# A nanobody against a cyanobacterial acyl carrier protein

The target is acyl carrier protein from Cyanophyceae: MSNQPLTTLEKSTITSEIVSLILANVRDIAEEQDIEISDNLDENTPLFGKHGLFDSLGLVSLVVAVEEAIADKYGVTVSLADEKAMSQKHSPYRNISSLAEYASSLIPTET

The starting nanobody, numbered sequentially along its chain: QVQLQESGGGLVQAGGSLRLSCAASGNIDDLVTIGWYRQAPGKEREFVAAIVFGSTLLYADSVKGRFTISRDNAKNTVYLQMNSLKPEDTAVYYCASFGDEYWGQGTQVTVSS

This is the structural model for those sequences.
């Protein structure tokens, strides 16, 4: 651990923090929209589509809320639905974990 | 499983217009994304336009103001209206759901100078 790059540790921590941010916002939006959340909600839960929690309105609300939470916590403005996201090799929208990994990649470290 | 079928490609003069269609076998409102990518010979595939999360419209900078993505839910179809076409728009255009990893077979668009 003593010679591990500081940015690697910070990035791992940031991703975990963003997973927690997304989970909290998922619960808030589900409550606001009267969507039942199972006790099995975790970072692998699909957010949209055939088996996902939200329709288009719910997912847009989630994305906006997460972008705002990131701005508040890390002081950076990011977009989670932009040309860069659409150009990734693998979709960041599969589940909470993949969205958090993409969002983490947009946050500068040591800035 | 969703199948995507493109149509409407062809040859058009620079400055002209063309409308591409993408018919889907499943409800397009259930797809994380639905939209268009293109690939010119010898180049990597690039993003063109999409409807994301059922409602958000995104465009590549190279096509903003010239291309318009839309949908017709009754026909379960997505359209790409391409105006003010340039020779640089020449490519195979693919309908795709990037978020769900469904891809069509492509339709050729050729813009002559």
């Amino acid at each position: 651990m003593s010679n591990q790059p500081l940015t690697t540790l910070e990035k791992s921590t940031i991703t975990s923090e963003i997973v927690s941010l997304i989970l909290a916002n998922v619960r808030d939006i589900a409550e606001e929209q009267d969507i039942e959340i199972s006790d099995n909600l975790d970072e692998n839960t699909p957010l949209f589509g055939k088996h996902g929690l939200f329709d288009s309105l719910g997912l847009v609300s989630l994305v906006v809320a997460v972008e705002e939470a990131i701005a508040d916590k890390y002081g950076v403005t990011v977009s989670l639905a932009d040309e860069k996201a659409m150009s990734q090799k693998h979709s960041p929208y599969r589940n909470i974990s993949s969205l958090a990994e993409y969002a983490s990649s947009l946050i500068p470290t040591e800035t | 499983q969703v199948q995507l079928q493109e149509s409407g490609g062809g040859l058009v003069q620079a400055g002209g217009s063309l409308r591409l269609s993408c018919a889907a076998s499943g409800n397009i409102d259930d797809l994380v994304t639905i939209g268009w990518y293109r690939q010119a010979p010898g180049k990597e595939r690039e993003f063109v336009a999409a409807i994301v999360f059922g409602s958000t419209l995104l465009y590549a900078d190279s096509v903003k103001g010239r291309f318009t993505i839309s949908r017709d839910n009754a026909k379960n179809t997505v359209y790409l209206q391409m105006n003010s076409l340039k020779p640089e728009d020449t490519a195979v255009y693919y309908c795709a759901s990037f978020g769900d990893e469904y891809w069509g077979q492509g339709t050729q668009v050729t813009v002559s100078s």

All structures and binding effects here are computed rather than measured, and could be mistaken.

## CDR3 and CDR2

Binder Gly99, in CDR3, only grazes target Ser91. Does Gly99 to His leave binding unchanged? Yes, predicted binding is about the same. Histidine hydrogen-bonds to target Ser91 and rests against Tyr93, but these additions bring no clear benefit, and the starting design remains the incumbent.

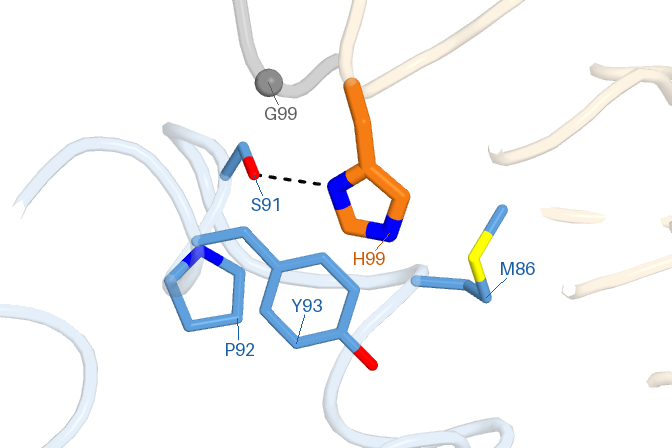
Gly99 to His near target Ser91 and Tyr93, with the old side chain gray, the new one orange and target residues blue. The close-ups each come from a single predicted structure, whose polar contacts are dashed; some don't hold up in repeat predictions, and the text doesn't count them.

Binder Leu58, in CDR2, lies against target Ala81, Asp82 and Met86. Would Leu58 to Ile hurt the binder's grip? No, it is predicted to improve it, and this mutant becomes the incumbent. Isoleucine touches the same residues, so the contacts do not explain the gain. Its branch nearer the backbone may fit better or steady the strand.

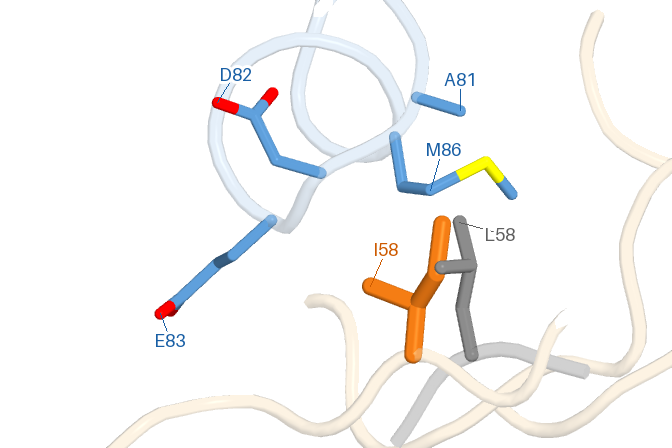
Leu58 to Ile beside target Ala81, Asp82 and Met86.

Binder Phe53, also in CDR2, covers target Leu59, Val60, Val63, Ala81 and Tyr93. What happens to affinity with Phe53 to Leu, together with Ile58 back to Leu? Predicted affinity falls. Leu53 misses target Leu59 and Tyr93, while Leu58 keeps only Asp82. Undoing the earlier gain could account for part or all of the loss.

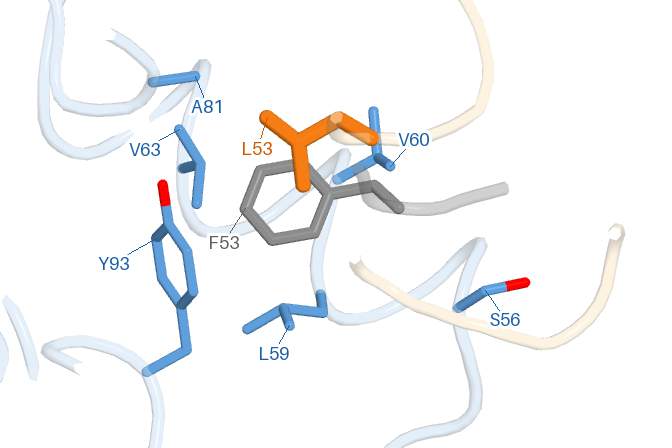
Phe53 to Leu near target Leu59, Val60, Val63 and Tyr93.

## CDR1 alongside CDR2

Binder Val32, in CDR1, shares target Leu59 and Tyr93 with Phe53 and also meets Phe48. Should Val32 to Pro with Phe53 to Trp keep, gain or lose binding? It is likely to lose binding. Proline retains only target Phe48, and neither new residue reaches Tyr93. A constrained loop or an oversized ring could be responsible.

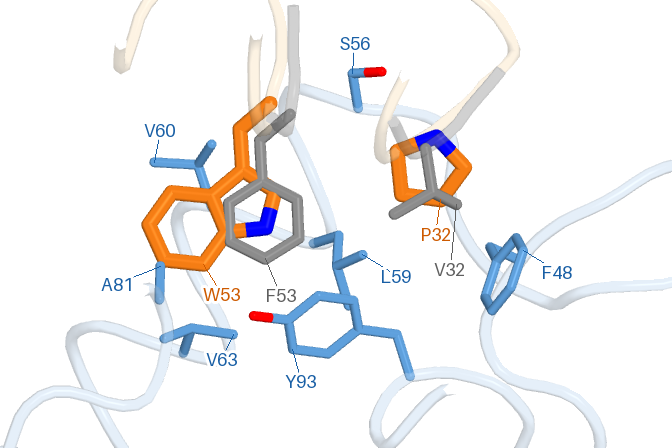
Val32 to Pro and Phe53 to Trp near target Phe48, Leu59 and Tyr93.

Binder Thr33 sits against target Met86 and Tyr93, and Ile58 also touches Met86. Is Thr33 to Arg with Ile58 to Pro an improvement over the incumbent? No, it is predicted to be a large step backward. No reliable bound arrangement emerges. Arginine may crowd a nonpolar site with a long, charged chain, or proline may distort the strand.

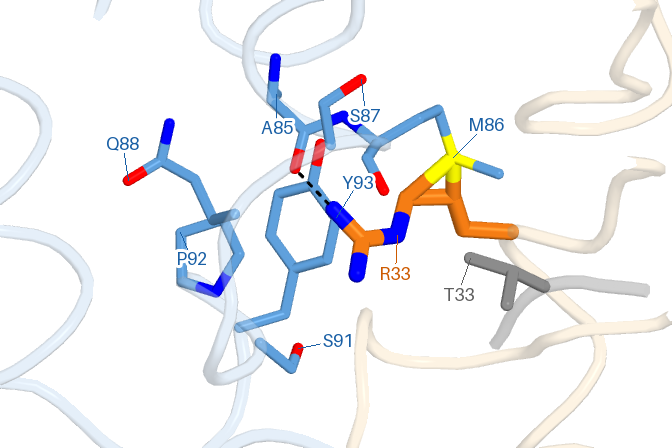
Thr33 to Arg near target Met86 and Tyr93.

Return to binder Phe53, on the greasy patch around target Val60 and Val63. True or false: Phe53 to His strengthens binding? False; predicted binding gets much weaker. The residue leaves that patch, making only a backbone hydrogen bond to target Ser56, and binder Val32, Thr33 and Val52 lose contacts too. This lone mutation suggests that a smaller, polar ring cannot replace a hydrophobic one here.

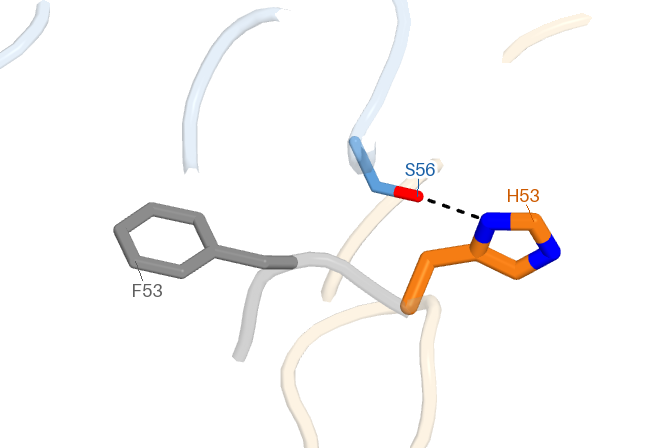
Phe53 to His near target Ser56, with the old binder laid onto the new pose.

## The rim of the interface and CDR2

Binder Ile58 leans on target Ala81, Asp82 and Met86, while Asp100 in CDR3 just brushes Lys89. Does Ile58 to Ser with Asp100 to Glu leave binding unchanged? No, predicted binding goes down. Glu100 reaches target Phe48, but Ser58 hardly touches its neighbors. Lost nonpolar bulk is a plausible cause, though the pair cannot be separated.

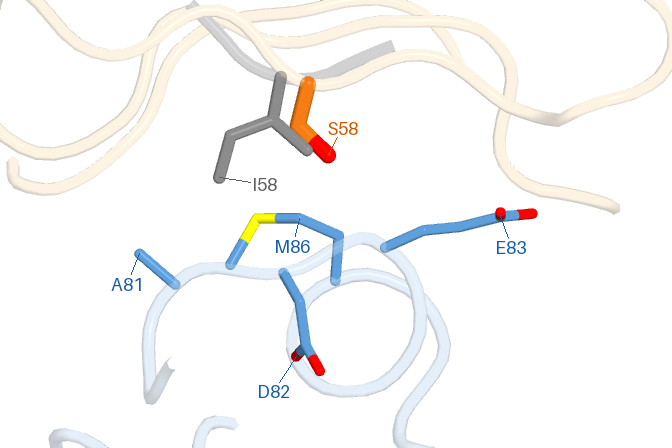
Ile58 to Ser beside target Ala81, Asp82 and Met86.

Binder Leu31 skims target Phe48, while Phe53 spans the patch from Leu59 to Tyr93. Would Leu31 to Gln with Phe53 to Ala hurt the grip? Yes, it is expected to weaken binding. Glutamine stays peripheral, and alanine touches only target Ser56 and Val60, probably leaving much of the hydrophobic surface uncovered.

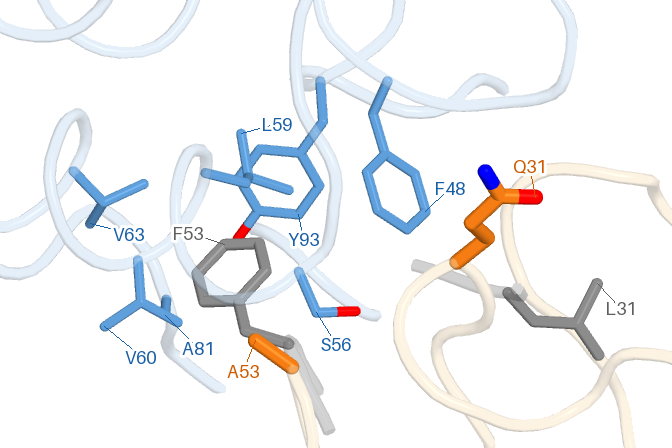
Leu31 to Gln and Phe53 to Ala near target Phe48, Ser56 and Val60.

Binder Asp30 makes only glancing contact with target Phe48. What happens when Asp30 to Glu joins Ile58 to Asn, at the site beside target Ala81, Asp82 and Met86? Predicted affinity falls sharply. Glu30 remains marginal. Asn58 hydrogen-bonds to the backbone of target Ala81 but gives up Met86, apparently a poor exchange for nonpolar packing.

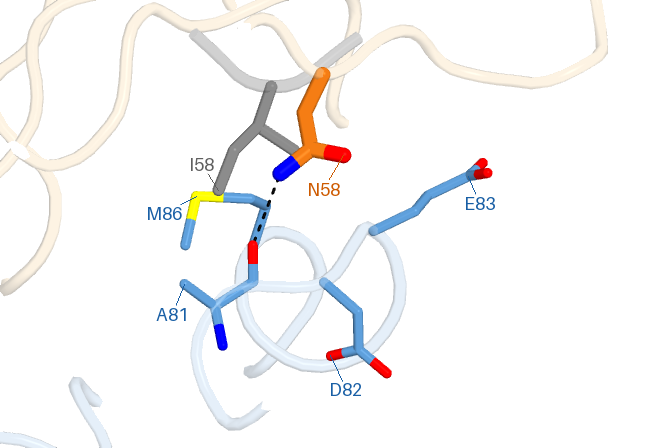
Ile58 to Asn beside target Ala81, Asp82 and Met86.

Take binder Leu31 again, at the edge of target Phe48, and Phe53 on its hydrophobic patch. Should Leu31 to Val with Phe53 to Leu keep, gain or lose binding? It is likely to lose a great deal. Leu53 keeps all of phenylalanine's partners, so its contacts do not explain the drop. Val31 has no stable contact, and binder Val32 and Thr33 both lose target Tyr93, suggesting that CDR1 sits less well.

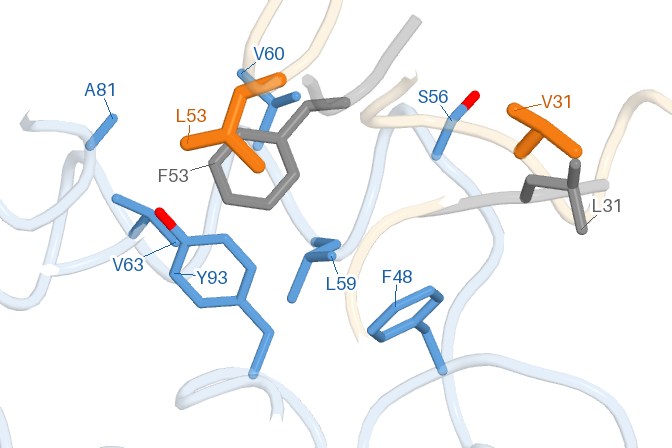
Leu31 to Val and Phe53 to Leu near target Phe48, Leu59 and Tyr93.

## Around target Met86 and Ser91

Binder Thr33 contacts target Met86 and Tyr93, and Gly99 barely reaches Ser91. Is Thr33 to Ile with Gly99 to Ala an improvement over the incumbent? Yes, a predicted improvement, and both mutations carry forward. Ile33 keeps the same partners with a wholly nonpolar side chain, which probably suits them. Ala99 touches target Phe48 and makes a backbone hydrogen bond to Ser91. Either mutation could supply the gain, which comes even though binder Phe53 loses target Leu59 and Tyr93.

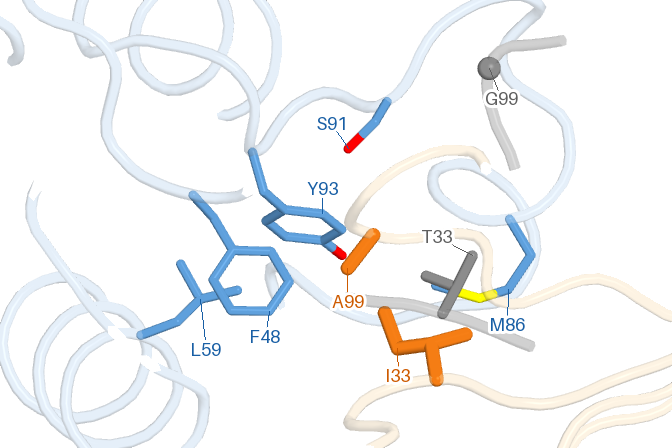
Thr33 to Ile and Gly99 to Ala near target Phe48, Met86, Ser91 and Tyr93.

Binder Ile33 now lies on target Met86 and Tyr93, and Phe98 on Met86, Gln88, Ser91 and Pro92. True or false: Ile33 to Val with Phe98 to Trp strengthens binding? False; predicted binding is far weaker. Valine keeps its partners and tryptophan adds target Ala85 and His90, yet binder Ala99 loses its hydrogen bond to Ser91. The larger ring may push CDR3 out of place.

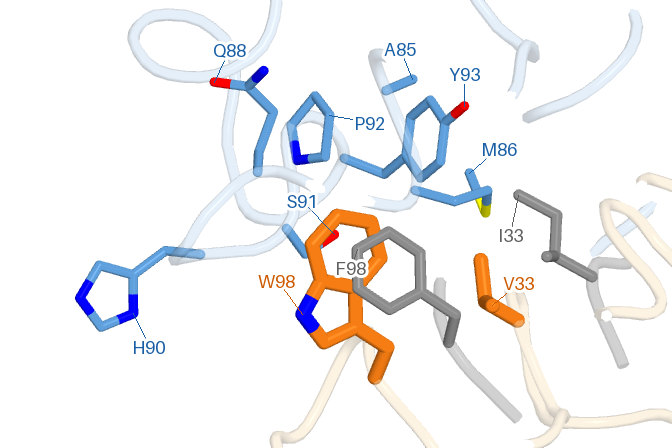
Ile33 to Val and Phe98 to Trp near target Met86, His90, Ser91 and Tyr93.

Binder Glu101, in CDR3, rests on target Ser91 and hydrogen-bonds to its backbone. Does Glu101 to Thr leave binding unchanged? No, predicted binding goes down steeply. Threonine merely grazes target Arg94, and the bonds to Ser91 from binder positions 99 and 101 both vanish. Glutamate's reach and negative charge probably anchor the loop.

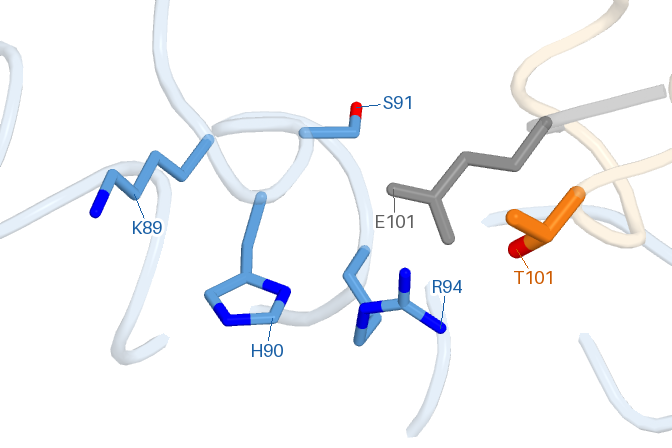
Glu101 to Thr near target Ser91 and Arg94.

## Around target Phe48 and Ser56

In the incumbent, binder Asp30 makes a backbone hydrogen bond to target Ser56, and Asp100 touches Phe48. Would Asp30 to Trp with Asp100 to Ala hurt the grip? No, it is predicted to improve it, giving a new incumbent. Trp30 spreads over target Phe48, Gly49 and Lys50, while Ala100 keeps Phe48. Binder Asp29 now meets target Asp55 and hydrogen-bonds to Ser56. Added aromatic surface and less charge beside Phe48 may both help.

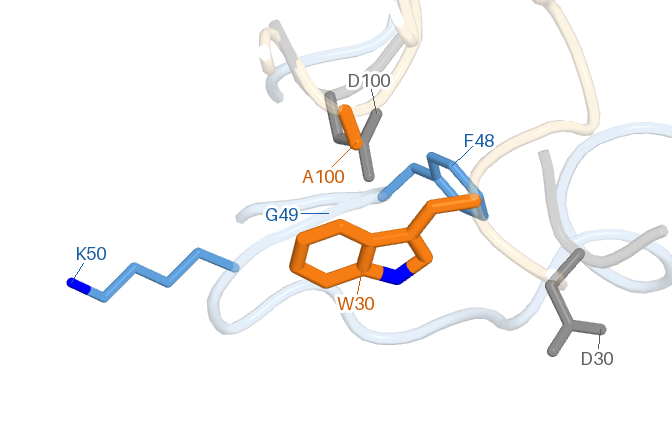
Asp30 to Trp and Asp100 to Ala near target Phe48, Gly49 and Lys50, with the old binder laid onto the new pose.

Binder Asp29 thus holds target Ser56, while Ala99 meets Phe48 and Ser91. What happens with Asp29 to Gly and Ala99 to Val? Predicted affinity drops steeply. Valine adds target Leu59 and Tyr93, but both positions lose their hydrogen bonds, and binder Trp30 loses its contacts. Glycine may loosen CDR1, or valine may crowd the interface.

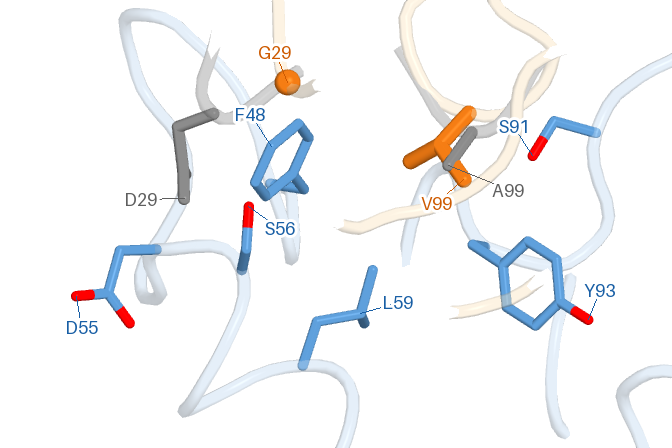
Asp29 to Gly and Ala99 to Val near target Phe48, Ser56 and Ser91.

Binder Trp30 covers target Phe48 through Lys50, and Phe53 covers Val60, Val63 and Ala81. Should Trp30 to Arg with Phe53 to Arg keep, gain or lose binding? A large loss is likely. The model finds no convincing placement for the binder, perhaps because both aromatic rings give way to charges facing largely nonpolar surfaces.

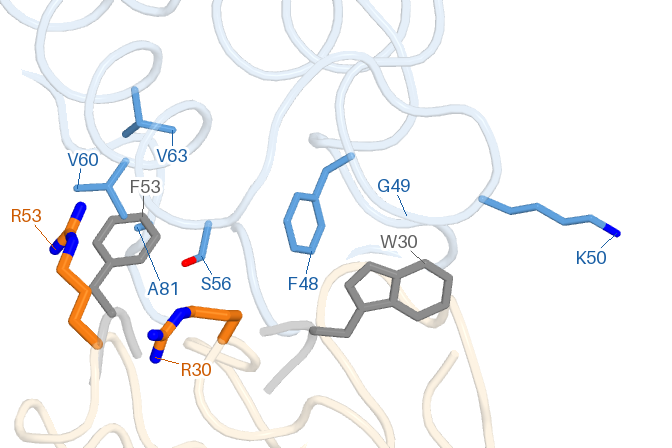
Trp30 to Arg and Phe53 to Arg near target Phe48, Lys50, Val60 and Val63, with the mutant laid onto the earlier pose.

## CDR1 and CDR2 near target Met86

Binder Ile33 touches target Met86 and Tyr93, and Ile58 now lies along Asp82 and Glu83. Is Ile33 to Leu with Ile58 to Ser an improvement over the incumbent? No, predicted binding is far worse. Leucine keeps the same partners, but serine scarcely reaches the target, and binder Trp30 loses target Phe48 and Gly49. A changed shape at 33 or missing bulk at 58 may shift the whole binder.

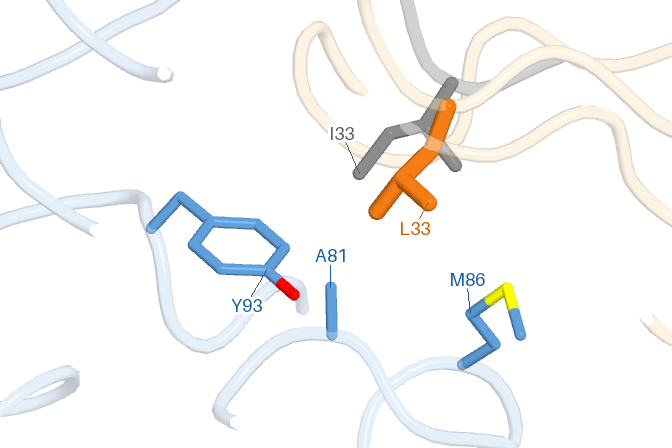
Ile33 to Leu near target Met86 and Tyr93.

## What the target wants

The best design carries Asp30 to Trp, Thr33 to Ile, Leu58 to Ile, Gly99 to Ala and Asp100 to Ala. It is predicted to bind far better than the start, with a confidently modelled interface.

Its sequence is: QVQLQESGGGLVQAGGSLRLSCAASGNIDWLVIIGWYRQAPGKEREFVAAIVFGSTLIYADSVKGRFTISRDNAKNTVYLQMNSLKPEDTAVYYCASFAAEYWGQGTQVTVSS

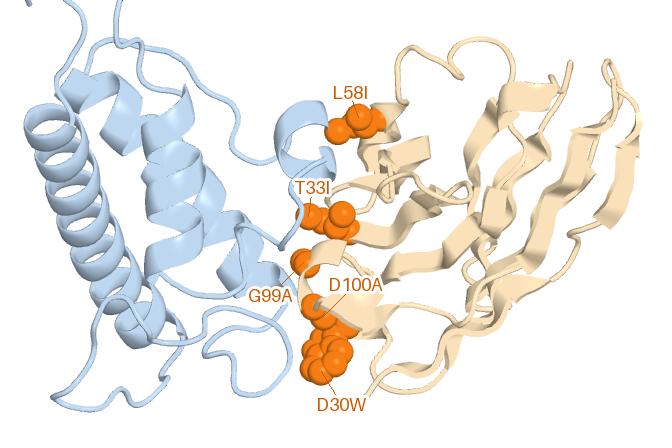
The final complex, with the target pale blue, the binder pale orange and side chains that differ from the start as orange spheres.

The predictions favor nonpolar cover from the binder: Phe53 on target Val60 and Val63, Ile33 and Phe98 around Met86 and Tyr93, and Ile58 beside Asp82 and Glu83. Around target Phe48 they favor a broad ring at binder position 30 and alanines at 99 and 100. Only the change to Ile58 shows its benefit alone; the others arrive in pairs.

The favored polar anchors are binder Asp29, bonded to target Ser56, and Glu101, bonded to Ser91 and forming a salt bridge with Arg94. In the framework, binder Tyr37 and Phe47 hold target Met86 and Glu44 pairs with Lys89, though none is tested by mutation.

The predictions argue against polar side chains at binder positions 53 and 58 and against trading Glu101 for a short, neutral residue. Less certainly, they disfavor larger rings at 53 or 98, proline at 32 or 58, and arginine on the nonpolar patches.